Q: The target is a bacterial plasmid stabilization protein, and the binder is an antibody Fv with a heavy and a light chain, each numbered sequentially.
Target: MKHIIVHSEAELELWQAVEYYEAKRVGLGLNLEQEVSHALADIQEAPDRWPKRSYGTICRLLRRFPYAIYYLEVQDVTWVVAVAHTSRRPYYWRNRMKSNI
Starting antibody, heavy then light: VH: DVQLQESGPSLVKPSQTLSLTCSVTGDSDTSDRLSWIRKFPGNRLEYMGYVLSVSLAFYNPSLKSRISITRDTSKNQYYLDLNSVTTEDTATYYCANYMLEYWGQGTLVTVSA VL: DIVLTQSPATLSVTPGNSVSLSCRASQSVGNFLHWYQQKSHESPRLLIKAATELHSGIPSRFSGSGSGTDFTLSINSVETEDFGMYFCQQRYGLNKTFGGGTKLEIK

Predicted starting complex, target first:
Amino acid sequence: MKHIIVHSEAELELWQAVEYYEAKRVGLGLNLEQEVSHALADIQEAPDRWPKRSYGTICRLLRRFPYAIYYLEVQDVTWVVAVAHTSRRPYYWRNRMKSNI
Amino acid sequence: DVQLQESGPSLVKPSQTLSLTCSVTGDSDTSDRLSWIRKFPGNRLEYMGYVLSVSLAFYNPSLKSRISITRDTSKNQYYLDLNSVTTEDTATYYCANYMLEYWGQGTLVTVSA
Amino acid sequence: DIVLTQSPATLSVTPGNSVSLSCRASQSVGNFLHWYQQKSHESPRLLIKAATELHSGIPSRFSGSGSGTDFTLSINSVETEDFGMYFCQQRYGLNKTFGGGTKLEIK
């Protein structure tokens, strides 16, 4: 299976989303984290299953939360570049594509 | 509803591994996530880290090469391992839930030759 | 890491008087700031979450205010059980850092 690498800005986006929902209701942010974790596992098993987007990325929408995971497949690595709220400007994360982390 | 208790040695020699257990009792809480925090002499608190799920954990960058946090859901236990300790790791160690609403009682660990 | 600077380091007060404790963040943390109390030989206790929300079971003489970089914990009419350490914590960054603390002691 490919290793998952999460861009530092995507990691921060995930944690801030978890904090936001957990502040609204105990356990709600943990539900978001669990859905992201399951989505990442699914991506490791079948990385090409979801739609391609601009900048060579693949987009996985979450089912129960207004978030999407944007990632690339590079050699033996799945590189997560964003955990993006669906209301944010499209491709606001595009400059992360020039980073090795 | 949830009770947390730290356990482990109170004295550890330099260069050894400090190993602590957090036991969780009360209502079922597989959705709860635990954190480890320590308080140094002089009342400074340091967030150490946590593990959430299969691939997601946070470790304080100052501890990243030395720290491991794991869980055994069948025992409702969480484990802290801190490798290669020095006297600067002497502190009271706490486990707490992710949002730090419930804390264990804390356990003092002294690192001394 | 986001640095939280608490002031004053020590605050002496006669019971019955009111006090304010300051926490300043090195960058904006929105309202992702919590306040904790720790008395001698006890574990920390959550007082205020999200800068302003009083935690369940905490007396109403405690209140929080501020957002962004400047935060205040206020205690109206300090009682003898209020003496101890007070810490702020930010949860905006990955590393959930604490301030250095303010010691509240009897004058």
Every structure here is computed, and every change in binding is a prediction, not a measurement. The first mutant carries heavy Arg33 to Thr. What does it do?

A: Heavy Arg33 sits in CDR-H1, where it packs on the target's Leu30 and forms a salt bridge with the target's Glu33. The mutant is predicted to bind better than the starting antibody, so Thr33 is kept and becomes part of the baseline. The new side chain only grazes Glu33, while light Phe32 now packs on the target's Gln16 as well. The listed contacts don't explain the gain, since a salt bridge disappears. What the prediction does suggest is that this charge pairing is dispensable.

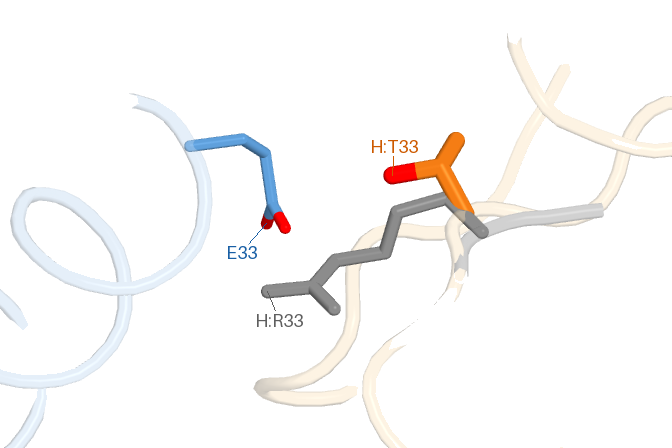
Heavy Arg33 to Thr beside the target's Glu33, with the old side chain in gray, the new one in orange and the target residue in blue. The close-ups each come from a single predicted structure, whose polar contacts are dashed; the text counts only contacts that most of the models share.

Q: Next, on that baseline, light Leu94 to Met. What is at stake there?

A: Light Leu94, in CDR-L3, packs on the target's Glu11 and Leu12. Swapping it for Met trades one apolar side chain for a longer, more flexible one. The substitution is predicted to be harmless, with binding about the same, and the baseline keeps Leu94. Met94 packs on Glu11 and Trp15, and the whole pose shifts. Heavy Leu56 gains packing on Glu33, heavy Met99 gains packing on Ala23, and light Lys49 makes a hydrogen bond to the backbone of Ala23. In exchange, heavy Leu52 loses its packing on Glu33, heavy Tyr98 loses Val18, and heavy Ser53 loses a hydrogen bond to Ser37. These gains and losses plausibly offset each other.

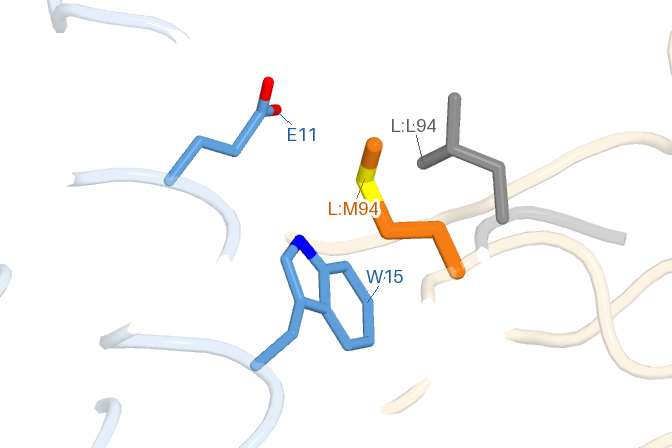
Light Leu94 to Met near the target's Glu11 and Trp15.

Q: Now a double mutant: heavy Ser31 to Asp together with light Arg91 to Asn. What do the old residues do?

A: Heavy Ser31, in CDR-H1, makes only light contact with the target's Leu30 and Gln34. Light Arg91, in CDR-L3, does far more: it packs on Trp15 and Glu19, forms a salt bridge with Glu19, and makes a hydrogen bond to Trp15 through its own backbone. The pair is predicted to bind much worse, and the baseline is unchanged. The model doesn't settle on a trustworthy placement, so no new contacts can be read. Asn carries no charge to pair with Glu19, which may matter, but this mutant can't say how the harm divides between the two substitutions.

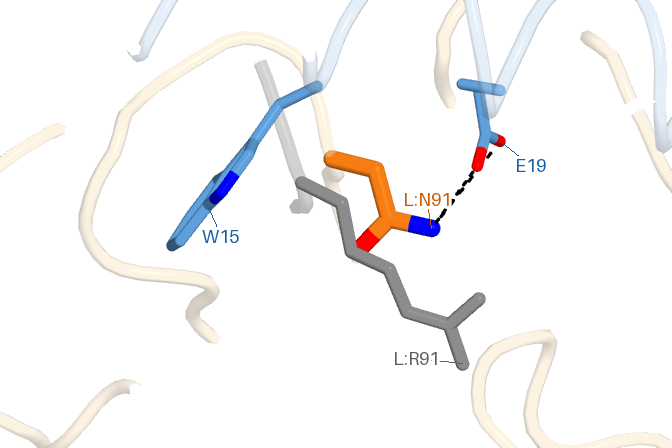
Light Arg91 to Asn near the target's Trp15 and Glu19.

Q: Take light Arg91 to His, then, with heavy Ser31 left alone.

A: The starting point is the same Arg91, packed on Trp15 and paired with Glu19. Histidine is shorter, and usually mostly uncharged at neutral pH. On its own, this substitution is predicted to be very harmful, and Arg91 stays. Again there is no reliable pose from which to read contacts. The likely reason is that His is a poor stand-in for a long, positively charged side chain facing Glu19.

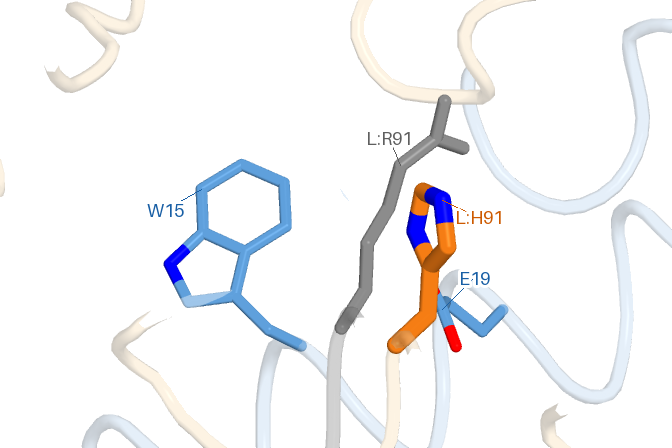
Light Arg91 to His near the target's Trp15 and Glu19.

Q: Heavy Val54 to Arg puts a positive charge in CDR-H2. What does Val54 touch?

A: Very little: it lightly brushes the target's Ser37 and Ala41. The Arg mutant is predicted to bind worse, so Val54 remains in the baseline. The new side chain finds no lasting contact with the target at all. A long, charged group probably gains nothing next to a small apolar residue such as Ala41.

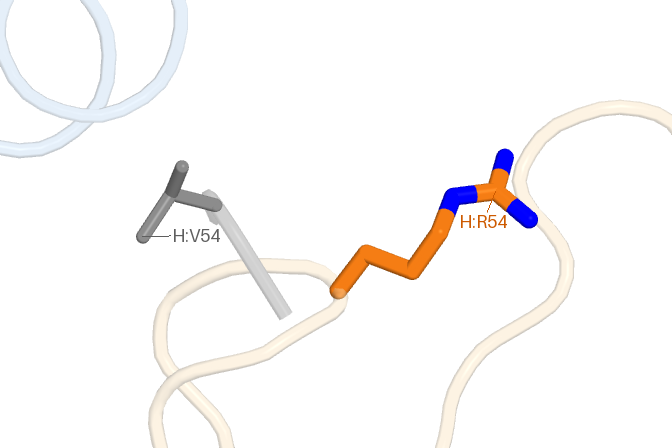
Heavy Val54 to Arg, with no target residue close enough to be drawn.

Q: What about light Phe32 to Tyr, which adds just one hydroxyl group?

A: Light Phe32, in CDR-L1, packs on the target's Gln16 and Glu19. The Tyr version is predicted to bind worse, and the baseline keeps Phe. Tyr32 still packs on Glu19 but no longer on Gln16. The pose shifts too: heavy Leu56 picks up Glu33 and heavy Met99 picks up Ala23, while heavy Ser53 loses its hydrogen bond to Ser37. The added hydroxyl shows no hydrogen bond to the target, so its polarity may cost more than it returns.

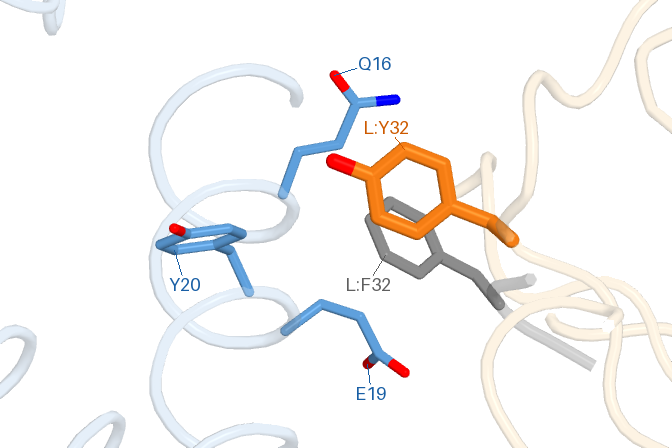
Light Phe32 to Tyr near the target's Gln16, Glu19 and Tyr20.

Q: Light Arg91 to Leu keeps some bulk but drops the charge. How does that fare?

A: Arg91 still has its packing on Trp15 and Glu19, its salt bridge with Glu19 and its backbone hydrogen bond to Trp15. With Leu in its place, the antibody is predicted to bind much worse, and the baseline stands. No dependable pose emerges here either. Asn, His and Leu differ in size and polarity, but none offers Arg's full positive charge, which makes the pairing with Glu19 the likeliest common thread.

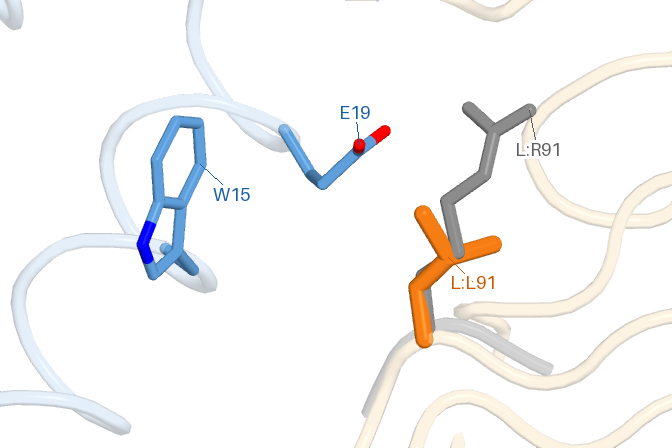
Light Arg91 to Leu near the target's Trp15 and Glu19.

Q: Heavy Met99 to Tyr brings an aromatic ring into CDR-H3. What is there before?

A: Heavy Met99 packs on two acidic residues of the target, Glu19 and Glu22. This substitution is predicted to be very harmful, so Met99 is retained. The modelled placement is too uncertain to give new contacts. One possible reason is size: a rigid ring may not fit where a slim, flexible Met does.

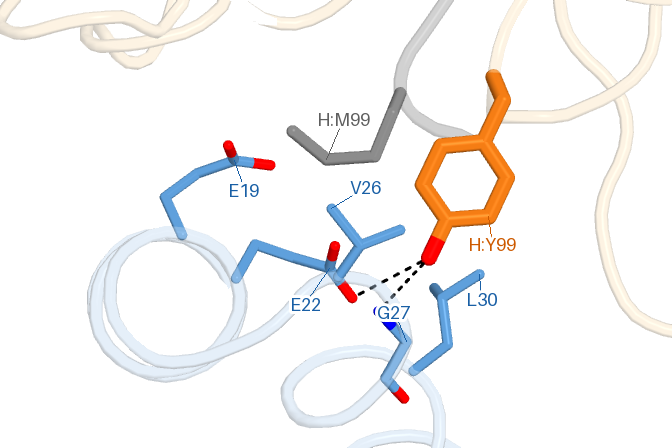
Heavy Met99 to Tyr near the target's Glu19, Glu22, Val26, Gly27 and Leu30.

Q: And light Tyr92 to Ile, which removes a ring?

A: Light Tyr92, in CDR-L3, packs on the target's Gln16 and also makes a hydrogen bond to it through its own backbone. The Ile mutant is predicted to bind worse, and the baseline doesn't change. The backbone hydrogen bond survives, as it doesn't depend on the side chain, but the packing on Gln16 goes, and light Phe32 loses its packing there as well. Ile probably covers less of Gln16 than the broad Tyr ring does.

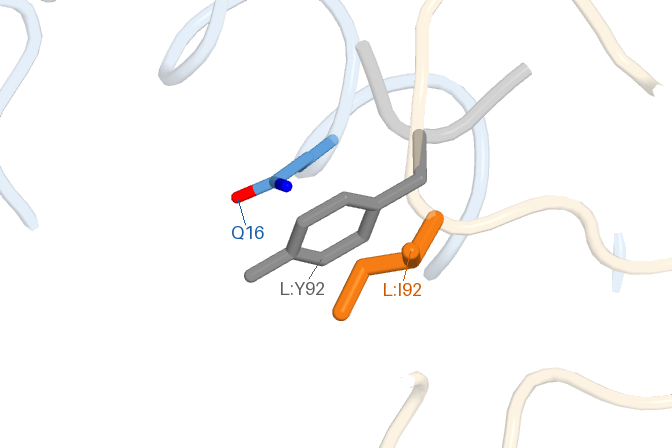
Light Tyr92 to Ile near the target's Gln16.

Q: Another double mutant: heavy Phe58 to Arg with heavy Tyr98 to Phe.

A: Heavy Phe58, in CDR-H2, packs on the target's Val6 and Glu11. Heavy Tyr98, in CDR-H3, packs on Trp15 and Val18. Together the changes are predicted to be harmful, and neither is carried forward. Arg58 gains a salt bridge with Glu11 and still packs on it, but loses Val6. Phe98 keeps both of Tyr98's contacts. The lost apolar contact with Val6 may outweigh the new charge pair, though the two substitutions are not separated here.

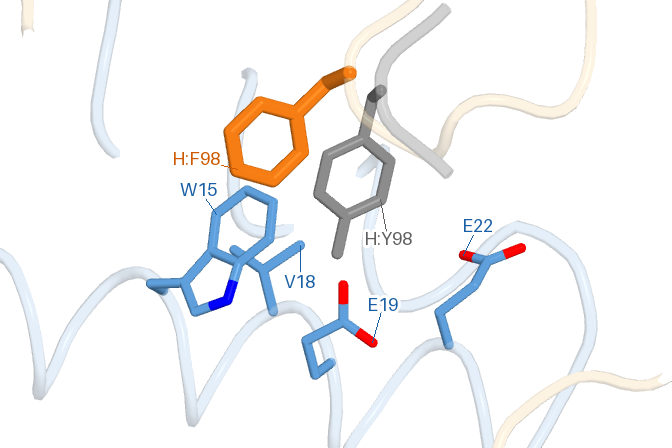
Heavy Tyr98 to Phe near the target's Trp15, Val18, Glu19 and Glu22.

Q: Heavy Leu52 to Asn comes with heavy Phe58 to Gln. Both swap apolar for polar.

A: Heavy Leu52, in CDR-H2, packs on the target's Glu33, and Phe58 packs on Val6 and Glu11 as before. This mutant is predicted to bind worse, so both original residues stay. Asn52 forms hydrogen bonds to Glu33 and Ser37 and still packs on Glu33. Gln58 holds Glu11 but not Val6, and heavy Ser53 loses its hydrogen bond to Ser37. The new hydrogen bonds evidently don't make up for the rest, perhaps because apolar surface is lost, but the blame can't be assigned to one position.

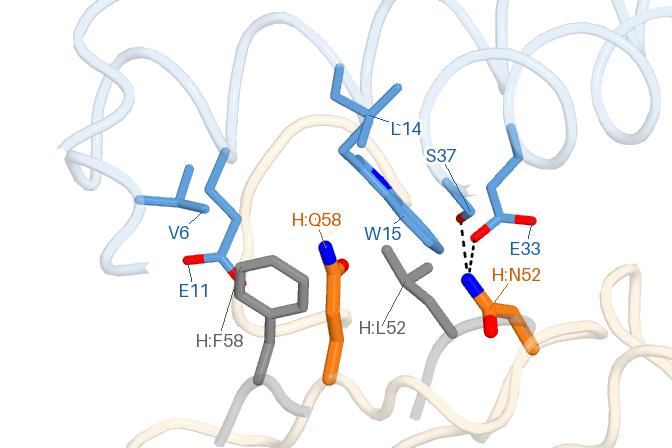
Heavy Leu52 to Asn and heavy Phe58 to Gln near the target's Val6, Glu11, Leu14, Trp15, Glu33 and Ser37.

Q: Now heavy Tyr98 to Phe by itself.

A: Tyr98 packs on Trp15 and Val18. Alone, the substitution is predicted to be helpful, and Phe98 joins Thr33 in the baseline. Phe98 packs on Trp15 and Val18 and also on Leu30 and Glu33. Losing a polar hydroxyl likely suits a mostly apolar setting. The comparison also clarifies the earlier pair: adding Arg58 to Phe98 turns a predicted gain into a loss, so Arg58 is the harmful partner there.

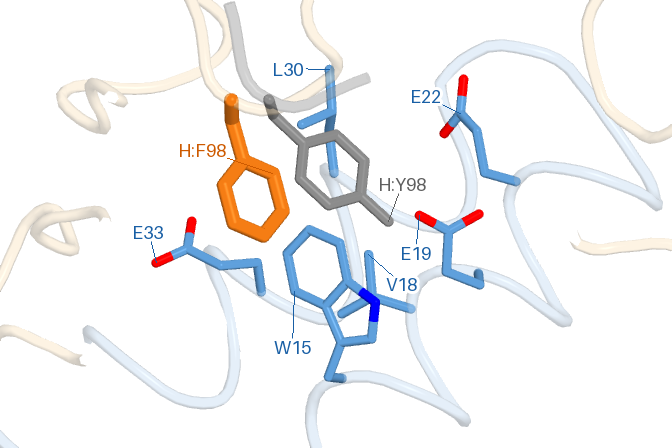
Heavy Tyr98 to Phe near the target's Trp15, Val18, Glu19, Glu22, Leu30 and Glu33.

Q: Heavy Phe58 to Lys offers a different positive charge near Glu11. What happens?

A: Phe58 packs on Val6 and Glu11. The Lys mutant is predicted to bind much worse, and the baseline keeps Phe58. Lys58 does form a salt bridge with Glu11 and packs on Trp15, but the contact with Val6 is gone. Losses spread further: heavy Val54 drops Ala41, heavy Leu56 drops Ile4, and heavy Phe98 drops Leu30. The charge pair probably can't repay that much lost apolar packing.

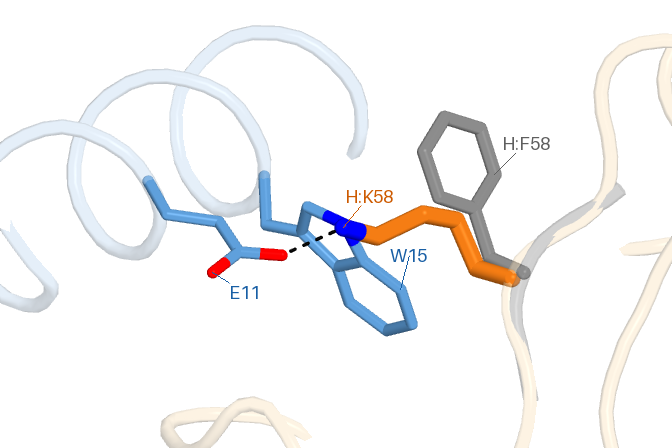
Heavy Phe58 to Lys near the target's Glu11 and Trp15.

Q: Two conservative changes in CDR-H2 together: heavy Leu52 to Met and heavy Val54 to Ile.

A: Leu52 packs on Glu33, and Val54 packs on Ser37, Leu40 and Ala41. The double mutant is predicted to bind better, and both substitutions enter the baseline. Met52 packs on Ser37 as well as Glu33, while Ile54 packs on Leu40 and Ala41. Slightly longer apolar side chains may fill this area better, but the gain belongs to the pair, as neither is tried alone.

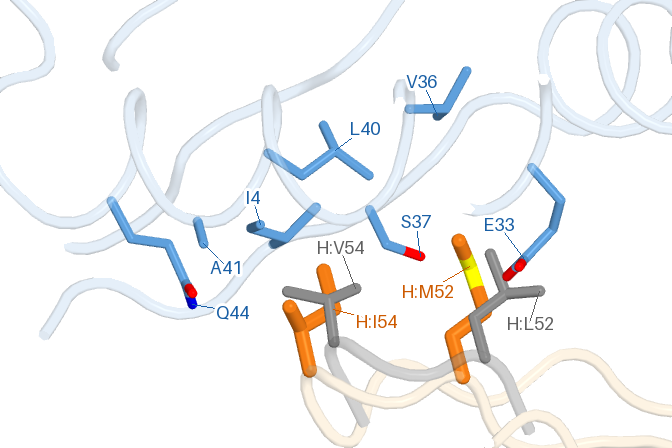
Heavy Leu52 to Met and heavy Val54 to Ile near the target's Ile4, Glu33, Val36, Ser37, Leu40, Ala41 and Gln44.

Q: Heavy Ser31 to Arg?

A: Ser31 packs on Leu30. The Arg mutant is predicted to bind about equally well, so the baseline retains Ser31. Arg31 merely skims Gln34 and His38. Heavy Tyr50 gains a hydrogen bond to Trp15, while light Arg91 loses its packing on Trp15 and its backbone hydrogen bond there. Gains and losses may roughly cancel.

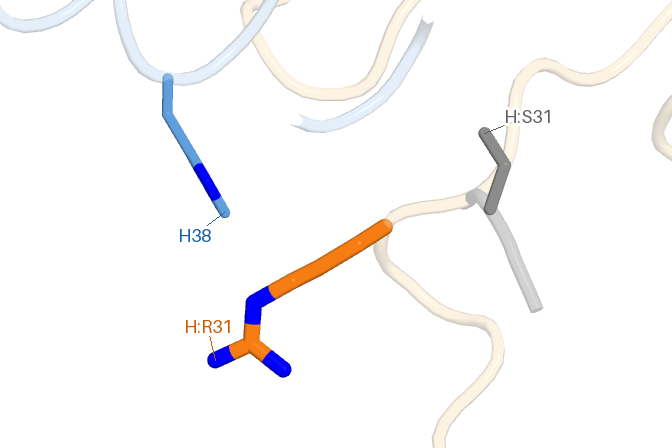
Heavy Ser31 to Arg near the target's His38.

Q: And heavy Asp32 to Asn with heavy Phe58 to Arg?

A: Asp32, in CDR-H1, has no steady contact with the target; Phe58 packs on Val6 and Glu11. The pair is predicted to be harmful, and the baseline holds. Asn32 makes a backbone hydrogen bond to Glu33, and Arg58 forms a salt bridge with Glu11 but loses Val6. Heavy Thr33 gains packing on Trp15, and heavy Tyr50 gains hydrogen bonds to Glu11 and Trp15. Against that, heavy Met52 and Phe98 lose Glu33, and heavy Leu56 loses Ile4. The lost apolar packing is again a likely factor, though Asn32's share is unknown.

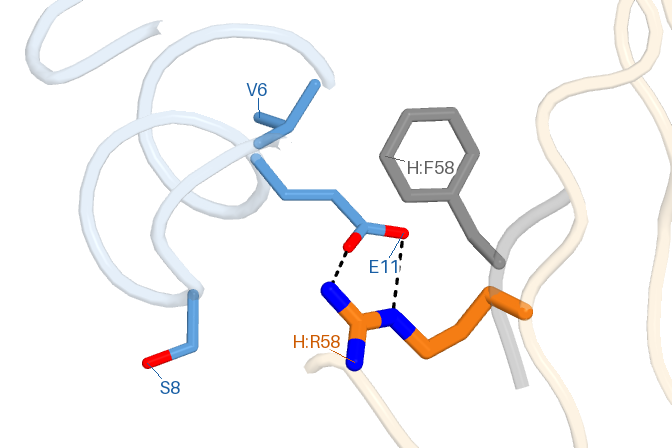
Heavy Phe58 to Arg near the target's Val6, Ser8 and Glu11.

Q: Which design is the overall best?

A: It is the baseline with four heavy-chain substitutions, Arg33 to Thr, Leu52 to Met, Val54 to Ile and Tyr98 to Phe, and an unchanged light chain. It is predicted to bind much better than the starting antibody.
Final antibody, heavy then light: VH: DVQLQESGPSLVKPSQTLSLTCSVTGDSDTSDTLSWIRKFPGNRLEYMGYVMSISLAFYNPSLKSRISITRDTSKNQYYLDLNSVTTEDTATYYCANFMLEYWGQGTLVTVSA VL: DIVLTQSPATLSVTPGNSVSLSCRASQSVGNFLHWYQQKSHESPRLLIKAATELHSGIPSRFSGSGSGTDFTLSINSVETEDFGMYFCQQRYGLNKTFGGGTKLEIK

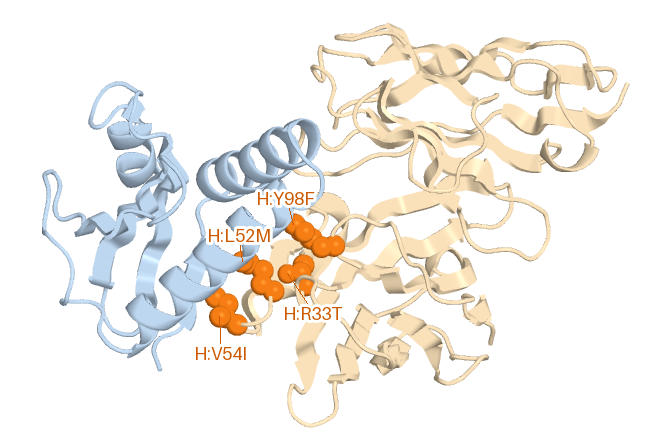
The whole final complex, with the target in pale blue, the binder in pale orange and the side chains that differ from the start as orange spheres.

Q: What does this target want from a binder?

A: The predictions favor apolar side chains from the heavy chain and one well-placed positive charge from the light chain. Heavy position 58 wants Phe, against Val6 and Glu11: Lys is much worse, Arg spoils an otherwise helpful change, and Gln appears only in a losing pair. A salt bridge with Glu11 is no substitute. Heavy 98 favors Phe over Tyr, beside Trp15 and Val18. Heavy 52 and 54 favor Met and Ile as a pair, and Arg at 54 is best avoided. Heavy 99 favors Met over the bulkier Tyr.

On the light chain, Arg91 is the residue to protect, since it pairs with Glu19 and each replacement comes out much worse. Phe32 and Tyr92 are also worth keeping, near Gln16. Light 94 accepts Leu or Met, and heavy 31 accepts Ser or Arg. Heavy 33 favors Thr over Arg, so an acidic neighbor alone doesn't justify a positive charge.